Student: I have a nanobody and its target, the chemotaxis protein CheC from a member of Euryarchaeota.
Target: MEISEEVIDGIRELVTIGVGHSAGMLNDLTNAHITLTVPDVHIFKMGQENAFTPVLYPMTPEGTSQVTMSFFGECTGSLHLIFPNKSAINLVIILTKEDESPDEMDALRVETLMEVGNIIMSSVMSSFSILLTSRLSFLFPSYQTGIWNMNNSASQVSSDIGIMARTRFEVHEKEIEGLLFFFLTESSFKHIQKRILEIMECGL
Starting nanobody: QVQLQESGGGLVQAGGSLRLSCAASGSILSSSFVGWYRQAPGKQREFVAISFRKLADFAGSVKGRFTISRDNAKNTVYLQMNSLEPEDTAVYYCNVAEDGKLYWGQGTQVTVSA

Structure prediction before any mutation:
Amino acid sequence: MEISEEVIDGIRELVTIGVGHSAGMLNDLTNAHITLTVPDVHIFKMGQENAFTPVLYPMTPEGTSQVTMSFFGECTGSLHLIFPNKSAINLVIILTKEDESPDEMDALRVETLMEVGNIIMSSVMSSFSILLTSRLSFLFPSYQTGIWNMNNSASQVSSDIGIMARTRFEVHEKEIEGLLFFFLTESSFKHIQKRILEIMECGL
Amino acid sequence: QVQLQESGGGLVQAGGSLRLSCAASGSILSSSFVGWYRQAPGKQREFVAISFRKLADFAGSVKGRFTISRDNAKNTVYLQMNSLEPEDTAVYYCNVAEDGKLYWGQGTQVTVSA
């Protein structure tokens, strides 16, 4: 599948707007001074992810904390916010300003990460509203832990296309990186692609 | 580094209108998505509008009352706010994404009196 630079740039801008807005919301809620950035975005077809993922973002073997939100409607797919377990713990500790306590994801830390994930993922989907004519329906976020398996996550909505955005949290000179994945049906991705191209042509 | 500046806020009576400006140097606003957000005291910053060139979309609470226009020669995007209600009272911010970072202006206060 051939994807133009304009489509990639448009997606990166919309993700960056949503992620950046979520930093403000997180700062308001937590009184932390967080900057969120999106260093890069990559788009791939399921079954071809090995050509992109291992080169750009090596998979961690130690296991991850994962927050997932599925959506349906004009576009159908899911969003997944993925952190290595230690990164998730560190992020929650920073955001809640708790003392460094046992190095594990307990129930309160899971709840906090789910709220963070909901804020980030909802803000990202809100920024995509310019591409859509109707509102999407969302399922409540879910939390999973364990070794990340991209194909299992994509199969929950029979996805054909993946979009990976690296997200970088910066707080008090510390950096924490996560991955944000969109998994979309091919028809949903083609719809988004068509809308971005129409928007770009209209502004020439 | 992108520098944004909002202007055009002020005090207006309910039913009135204001036009906000979002200005930057260069041409970045003419070639990028531009977002508008607002924050009332004690509330979270909320989405108002997003635009690219001639296209725009709006939050449901302002749809039909707010529109977007632009002056590409001045690298400026305008938010026209009509039929203002006291619930529109907030600091209004514009933003633009560049190289994976979101840049915000400093905000302009809009106050709508009953």
């Amino acid at each position: 599948m051939e994807i133009s630079e304009e489509v990639i740039d448009g997606i990166r801008e919309l993700v960056t707007i949503g992620v950046g807005h979520s930093a403000g919301m997180l700062n308001d809620l937590t009184n932390a001074h967080i900057t969120l950035t999106v260093p890069d975005v990559h788009i791939f077809k399921m079954g071809q992810e090995n050509a992109f993922t291992p080169v750009l973002y090596p998979m961690t073997p130690e296991g991850t904390s994962q927050v997932t939100m599925s959506f349906f409607g004009e576009c159908t797919g899911s969003l997944h916010l993925i952190f290595p377990n230690k990164s998730a713990i560190n992020l929650v500790i920073i955001l809640t300003k708790e003392d460094e306590s046992p190095d594990e994801m307990d129930a309160l830390r899971v709840e906090t990460l789910m709220e963070v994930g909901n804020i980030i993922m909802s803000s990202v989907m809100s920024s995509f509203s310019i591409l859509l004519t109707s509102r999407l329906s969302f399922l409540f976020p879910s939390y999973q832990t364990g070794i990340w398996n991209m194909n299992n996550s994509a199969s929950q909505v029979s996805s054909d296309i993946g979009i990976m955005a690296r997200t970088r949290f910066e707080v008090h000179e510390k950096e924490i990186e996560g991955l944000l994945f969109f998994f979309l049906t091919e028809s949903s991705f083609k719809h988004i692609q068509k809308r971005i191209l129409e928007i770009m042509e209209c502004g020439l | 580094q992108v520098q944004l500046q909002e202007s055009g806020g002020g005090l207006v009576q309910a039913g009135g209108s204001l036009r906000l400006s979002c200005a930057a140097s260069g041409s970045i606003l003419s070639s990028s998505f531009v977002g508008w957000y607002r924050q009332a005291p004690g509330k979270q910053r909320e989405f108002v509008a997003i635009s690219f060139r001639k296209l725009a979309d709006f939050a449901g609470s302002v749809k039909g009352r707010f529109t977007i226009s632009r002056d590409n020669a001045k690298n400026t995007v305008y938010l026209q706010m009509n039929s203002l209600e006291p619930e529109d009272t907030a600091v209004y911010y514009c933003n633009v994404a560049e190289d994976g970072k979101l840049y915000w202006g400093q905000g302009t206060q809009v106050t709508v009196s009953a």
Where does the one sit on the other?

Tutor: In the model, the nanobody lies across target helices carrying Glu13, Thr16, Ile17, Gly20, His21, Ile130, Ile199 and Met200, and reaches a neighbouring edge at Thr37 and Val38. Its first loop places Phe33 on Glu13, Leu14 and Ile130. Its second loop covers Ile130, Ile199 and Met200. In its third loop, Leu102 fills a greasy patch at Ile17 and Gly20, while the backbone of Gly100 pairs with that of Val38. All of this, structures and outcomes alike, is a model's computed opinion; nothing here was measured at the bench. Residues are numbered sequentially along each chain, not by an antibody scheme.

Student: The first trial has four substitutions: serine 32 to leucine, isoleucine 50 to arginine, aspartate 57 to leucine and glycine 100 to lysine. Do they weaken or strengthen the association with the target?

Tutor: They weaken it, by a large predicted margin, so the parent sequence stays. In the parent, binder Ile50 rests on target Ser127 and Ile130, Asp57 hydrogen-bonds to Ser129, and Gly100 pairs with Val38. With all four changed, the model no longer places the binder reliably. Putting a charge at greasy position 50 and losing the polar group at 57 may both hurt, but the trial can't separate the four.

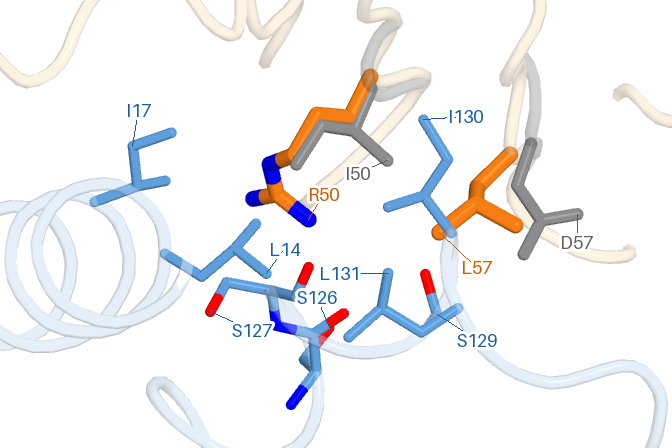
Isoleucine 50 to arginine and aspartate 57 to leucine, laid onto the earlier pose near target Ser127, Ser129 and Ile130; old side chains are gray, new ones orange and target residues blue. Here and below, any dashes link polar atoms that lie close in one sampled model; a bond that most other predictions lack is treated as absent in the text.

Student: Now serine 32 to phenylalanine alone, in the first loop. How would you characterise the binding outcome?

Tutor: Impaired, and heavily so, in the prediction; the parent sequence is kept. Ser32 makes only slight contact with target Glu13, yet the variant loses its dependable pose. Perhaps a large, nonpolar ring is a poor neighbour for that acid.

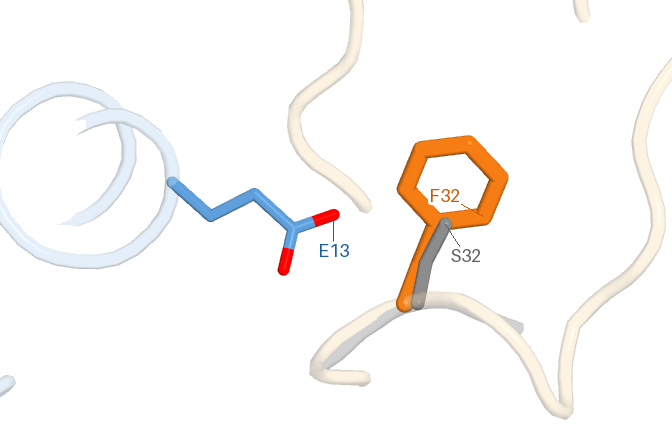
Serine 32 to phenylalanine, with target Glu13.

Student: I'm tempted to drop the next one: serine 32 to threonine, serine 51 to proline, arginine 53 to leucine and leucine 55 to tryptophan. Would I miss a better binder?

Tutor: No, drop it; predicted binding falls a long way, and the parent sequence stands. Arg53 had hydrogen-bonded to the backbone of target Met200 and lain against Gly203, while Leu55 covered Ile199. No trustworthy arrangement replaces these. Leucine can't supply arginine's hydrogen bond, which may be part of the loss, but four changes at once leave the blame shared.

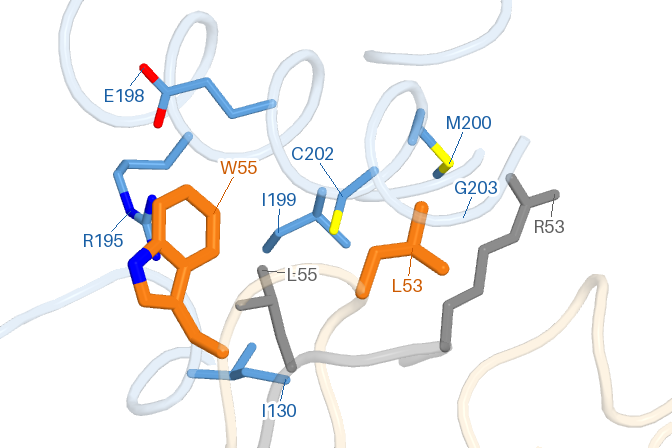
Leucine 55 to tryptophan and arginine 53 to leucine, laid onto the earlier pose near target Ile199, Met200 and Gly203.

Student: Briefly: serine 51 to glycine, in the second loop, and binding?

Tutor: Impairs it, according to the prediction, though less drastically than the trials so far. The parent sequence remains. Ser51 only grazes target Ile130, so lost contact explains little. Glycine makes a backbone more flexible, which might unsettle the loop.

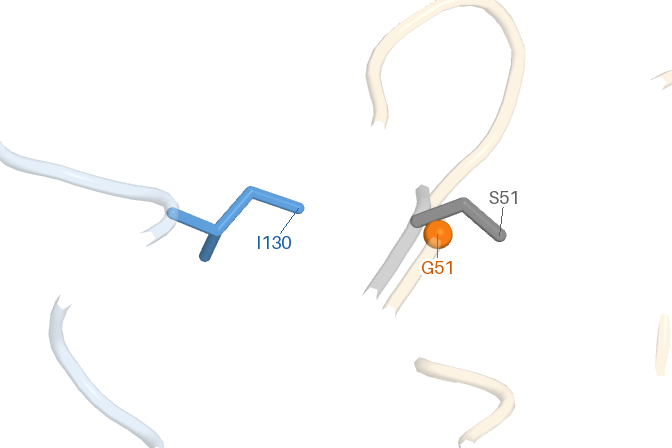
Serine 51 to glycine, with target Ile130.

Student: In the third loop, does lysine 101 to serine weaken or strengthen the association?

Tutor: It weakens it greatly, the model expects, and the parent sequence carries on. Lys101 lies along target Thr37. Serine is much shorter and uncharged, so it probably can't cover the same surface, and the predicted pose becomes unreliable.

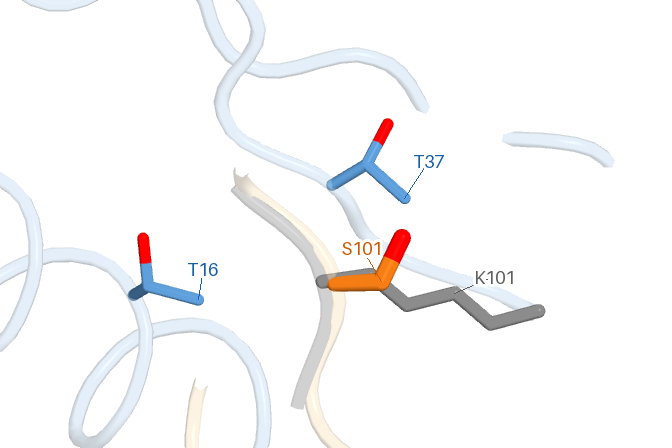
Lysine 101 to serine, with target Thr16 and Thr37.

Student: And serine 31 to arginine, beside position 32? Characterise that one.

Tutor: Much impaired binding is predicted, so the parent sequence is unchanged. Ser31 has only a faint touch on target Glu13. An arginine might be expected to like that acid, but the model finds no arrangement it trusts, and the contacts don't say why.

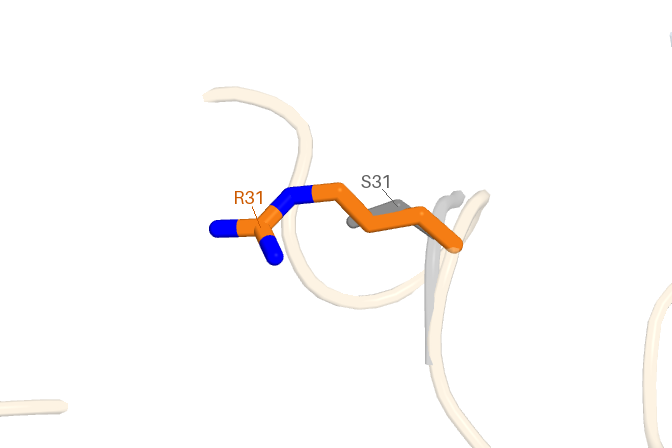
Serine 31 to arginine, with no target residue close enough to be drawn.

Student: I could also drop phenylalanine 52 to lysine, in the second loop. Would that be a mistake?

Tutor: Yes, keep it; binding is predicted to be far better, and this variant becomes the parent sequence. Phe52 lay on target Ile199 and Met200. Lys52 still rests on Ile199, gives up Met200, and forms a salt bridge with Glu13. The likely reason is that a positive charge now answers the target's negative one.

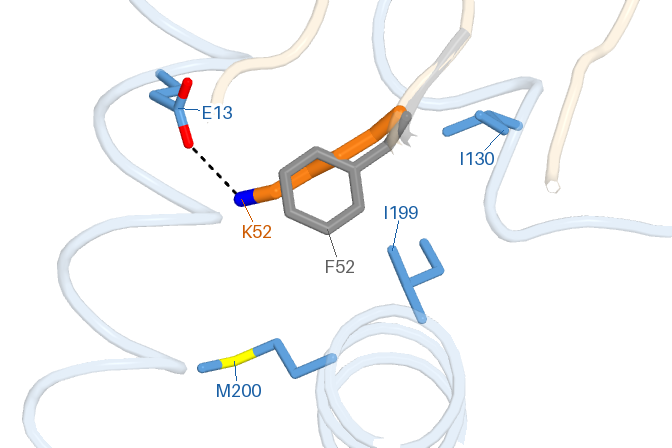
Phenylalanine 52 to lysine, with target Glu13, Ile199 and Met200.

Student: From that new parent, briefly: lysine 52 to aspartate and binding?

Tutor: Impairs it severely, by the prediction, so Lys52 stays. Asp52 still touches target Ile199, and binder Phe33 picks up Met200, but the salt bridge to Glu13 is gone. Two negative charges near each other would tend to repel, which fits the loss.

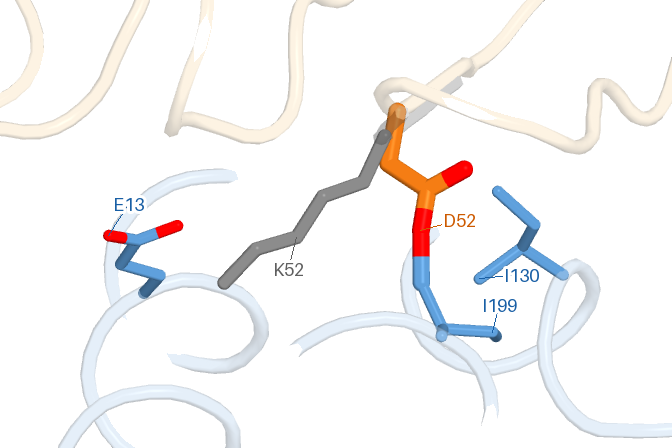
Lysine 52 to aspartate, with target Glu13 and Ile199.

Student: Leucine 55 to tyrosine, then. Does it weaken or strengthen the association?

Tutor: It strengthens it in the prediction, and Tyr55 joins Lys52 in the parent sequence. Leu55 was lying on target Ile130 and Ile199. Tyr55 keeps both and adds a side-chain hydrogen bond to the backbone of Ile130. A ring with a polar tip plausibly suits a spot that is greasy but has backbone within reach. Nearby, binder Tyr37 gains a hydrogen bond to His21, while Arg45 loses its backbone one to the same residue.

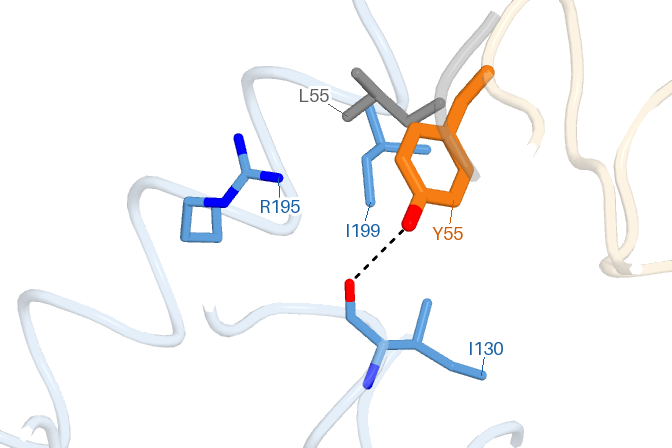
Leucine 55 to tyrosine, with target Ile130 and Ile199.

Student: How would you characterise leucine 102 to glutamine, in the third loop?

Tutor: As strongly impaired binding, in the model's view; the parent sequence holds. Leu102 nestles against target Ile17, Gly20 and His21. Glutamine is about as large but polar, so it probably pays a price for being buried there, and the model loses confidence in the pose.

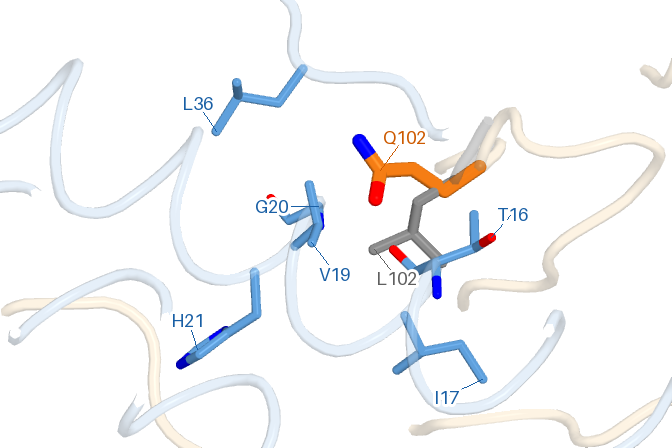
Leucine 102 to glutamine, with target Ile17, Gly20 and His21.

Student: Next door, I'm tempted to drop lysine 101 to arginine. Would I lose a better binder?

Tutor: No, it is predicted to bind about the same, and the parent sequence keeps Lys101. Either residue lies against target Thr37. Both are long and positively charged, which probably explains why the swap matters so little.

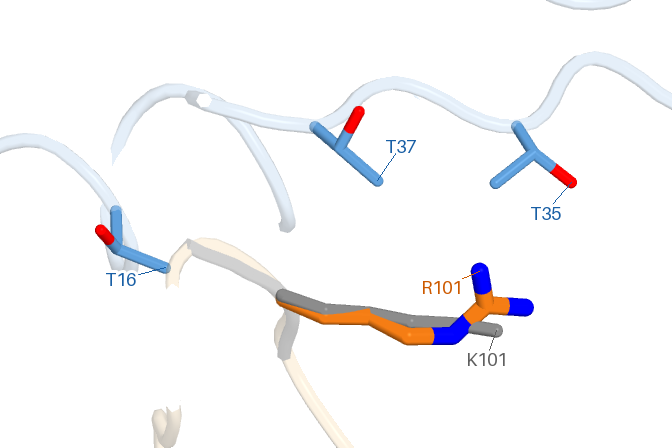
Lysine 101 to arginine, with target Thr35 and Thr37.

Student: Briefly: phenylalanine 33 to tryptophan, lysine 54 to tyrosine, glycine 100 to methionine and lysine 101 to serine, all together?

Tutor: They impair binding badly, by the prediction, and none is carried forward. Phe33 is a hub, touching target Glu13, Leu14, Ile17, Ile130 and Ile199; Lys54 covers Cys202, and Gly100 pairs with Val38. The combined variant has no dependable pose. Serine at 101 was also predicted to be harmful alone, in an earlier parent, so it may contribute, but the other three can't be judged individually.

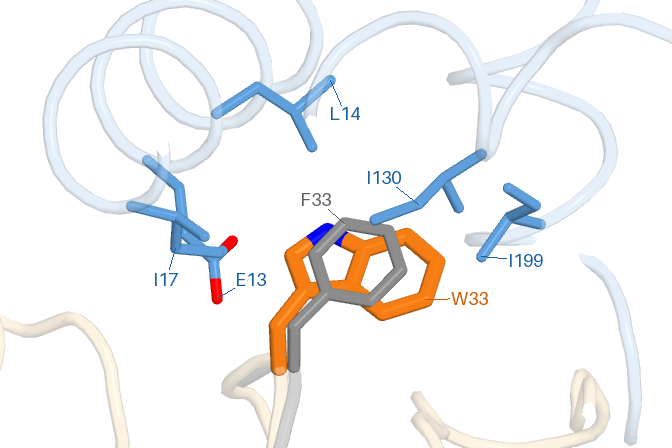
Phenylalanine 33 to tryptophan, laid onto the earlier pose near target Glu13, Leu14, Ile17, Ile130 and Ile199.

Student: Does glutamate 98 to lysine weaken or strengthen the association?

Tutor: Neither; predicted binding is about level, and the parent sequence keeps Glu98. Neither side chain has a lasting contact with the target, which fits the flat result. The only shift is at binder Lys54, which moves from target Cys202 to Glu201.

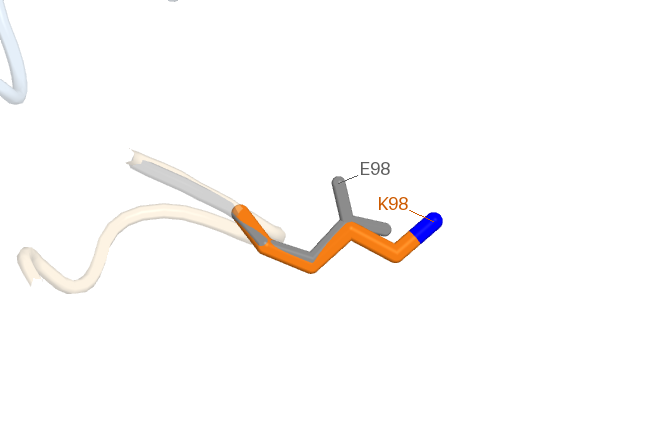
Glutamate 98 to lysine, with no target residue close enough to be drawn.

Student: Characterise tyrosine 55 to serine for me.

Tutor: Impaired binding is predicted, so Tyr55 stays. Ser55 still meets target Ile199 but loses both the hydrogen bond to the backbone of Ile130 and the packing on that residue. Serine is probably too small to do tyrosine's job. Phe33 and Ile50 also let go of Ile130, although Phe47 now reaches it.

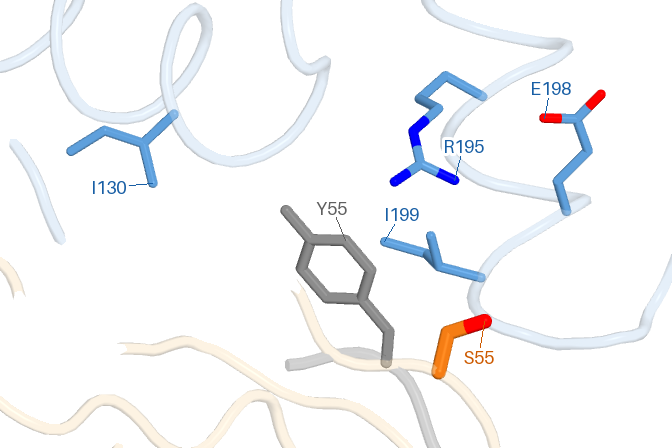
Tyrosine 55 to serine, with target Ile130 and Ile199.

Student: Another set I might drop: serine 32 to arginine, alanine 56 to leucine, glutamate 98 to lysine and lysine 101 to arginine. Would I miss a better binder?

Tutor: Yes, keep it; the four together are predicted to bind better, and all enter the parent sequence. Arg32 forms a salt bridge with target Asp9 and lies on Glu13, where Ser32 did little. Arg101 stays on Thr37 and now also bridges to Glu170. Positions 56 and 98 show no lasting contact. The changes at 98 and 101 were each neutral alone, so the gain may come from Arg32's charge, Leu56 or the combination; no trial isolates it.

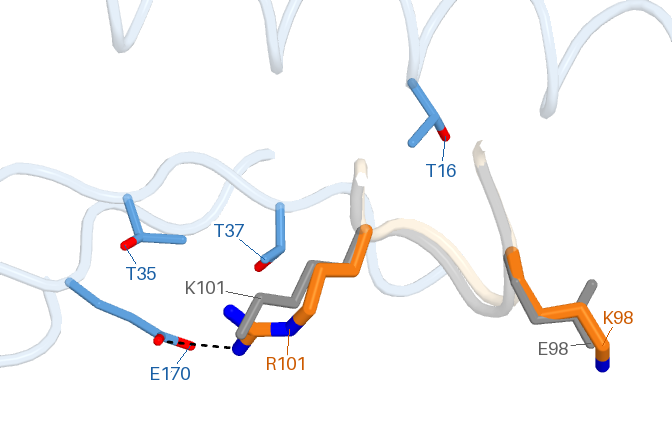
Lysine 101 to arginine and glutamate 98 to lysine, with target Thr37 and Glu170.

Student: So which design finishes on top?

Tutor: This last one, predicted to be far better than the start. It carries Arg32, Lys52, Tyr55, Leu56, Lys98 and Arg101.
Final nanobody: QVQLQESGGGLVQAGGSLRLSCAASGSILSSRFVGWYRQAPGKQREFVAISKRKYLDFAGSVKGRFTISRDNAKNTVYLQMNSLEPEDTAVYYCNVAKDGRLYWGQGTQVTVSA

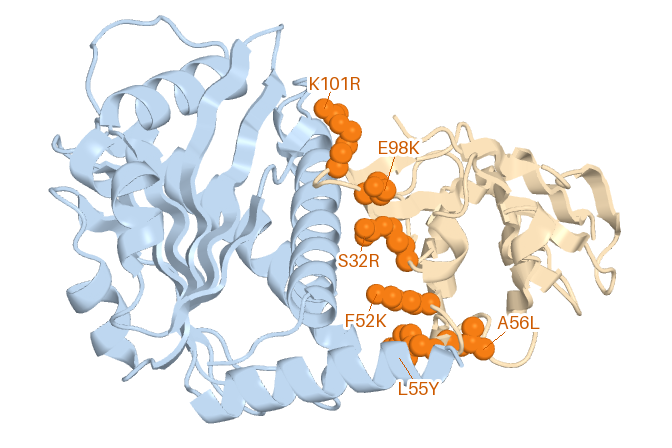
The whole final complex, target pale blue and binder pale orange, with the side chains that differ from the start as orange spheres.

Student: What does this target want from a binder?

Tutor: The predictions favor positive charge opposite its acids and greasy or aromatic side chains over its helices. The clearest case is position 52, where lysine meets Glu13 and beats both phenylalanine and aspartate. Position 55 favors tyrosine, which covers Ile130 and Ile199 and hydrogen-bonds as well; leucine and serine both fall short. Position 102 wants a greasy residue such as leucine, not glutamine. Position 101 wants a long, basic one: lysine and arginine do equally well alone, while serine fails.

Other lessons are softer. Arginine at 32 looks promising near Asp9, but it was only tried in company; phenylalanine there failed alone. Phe33 and Gly100 appear central from their contacts, yet were replaced only within failing groups. Avoid an acid at 52, and be wary of arginine at 31 and glycine at 51, even though the residues they replace hardly touch the target. Position 98 seems tolerant, so it offers little to gain.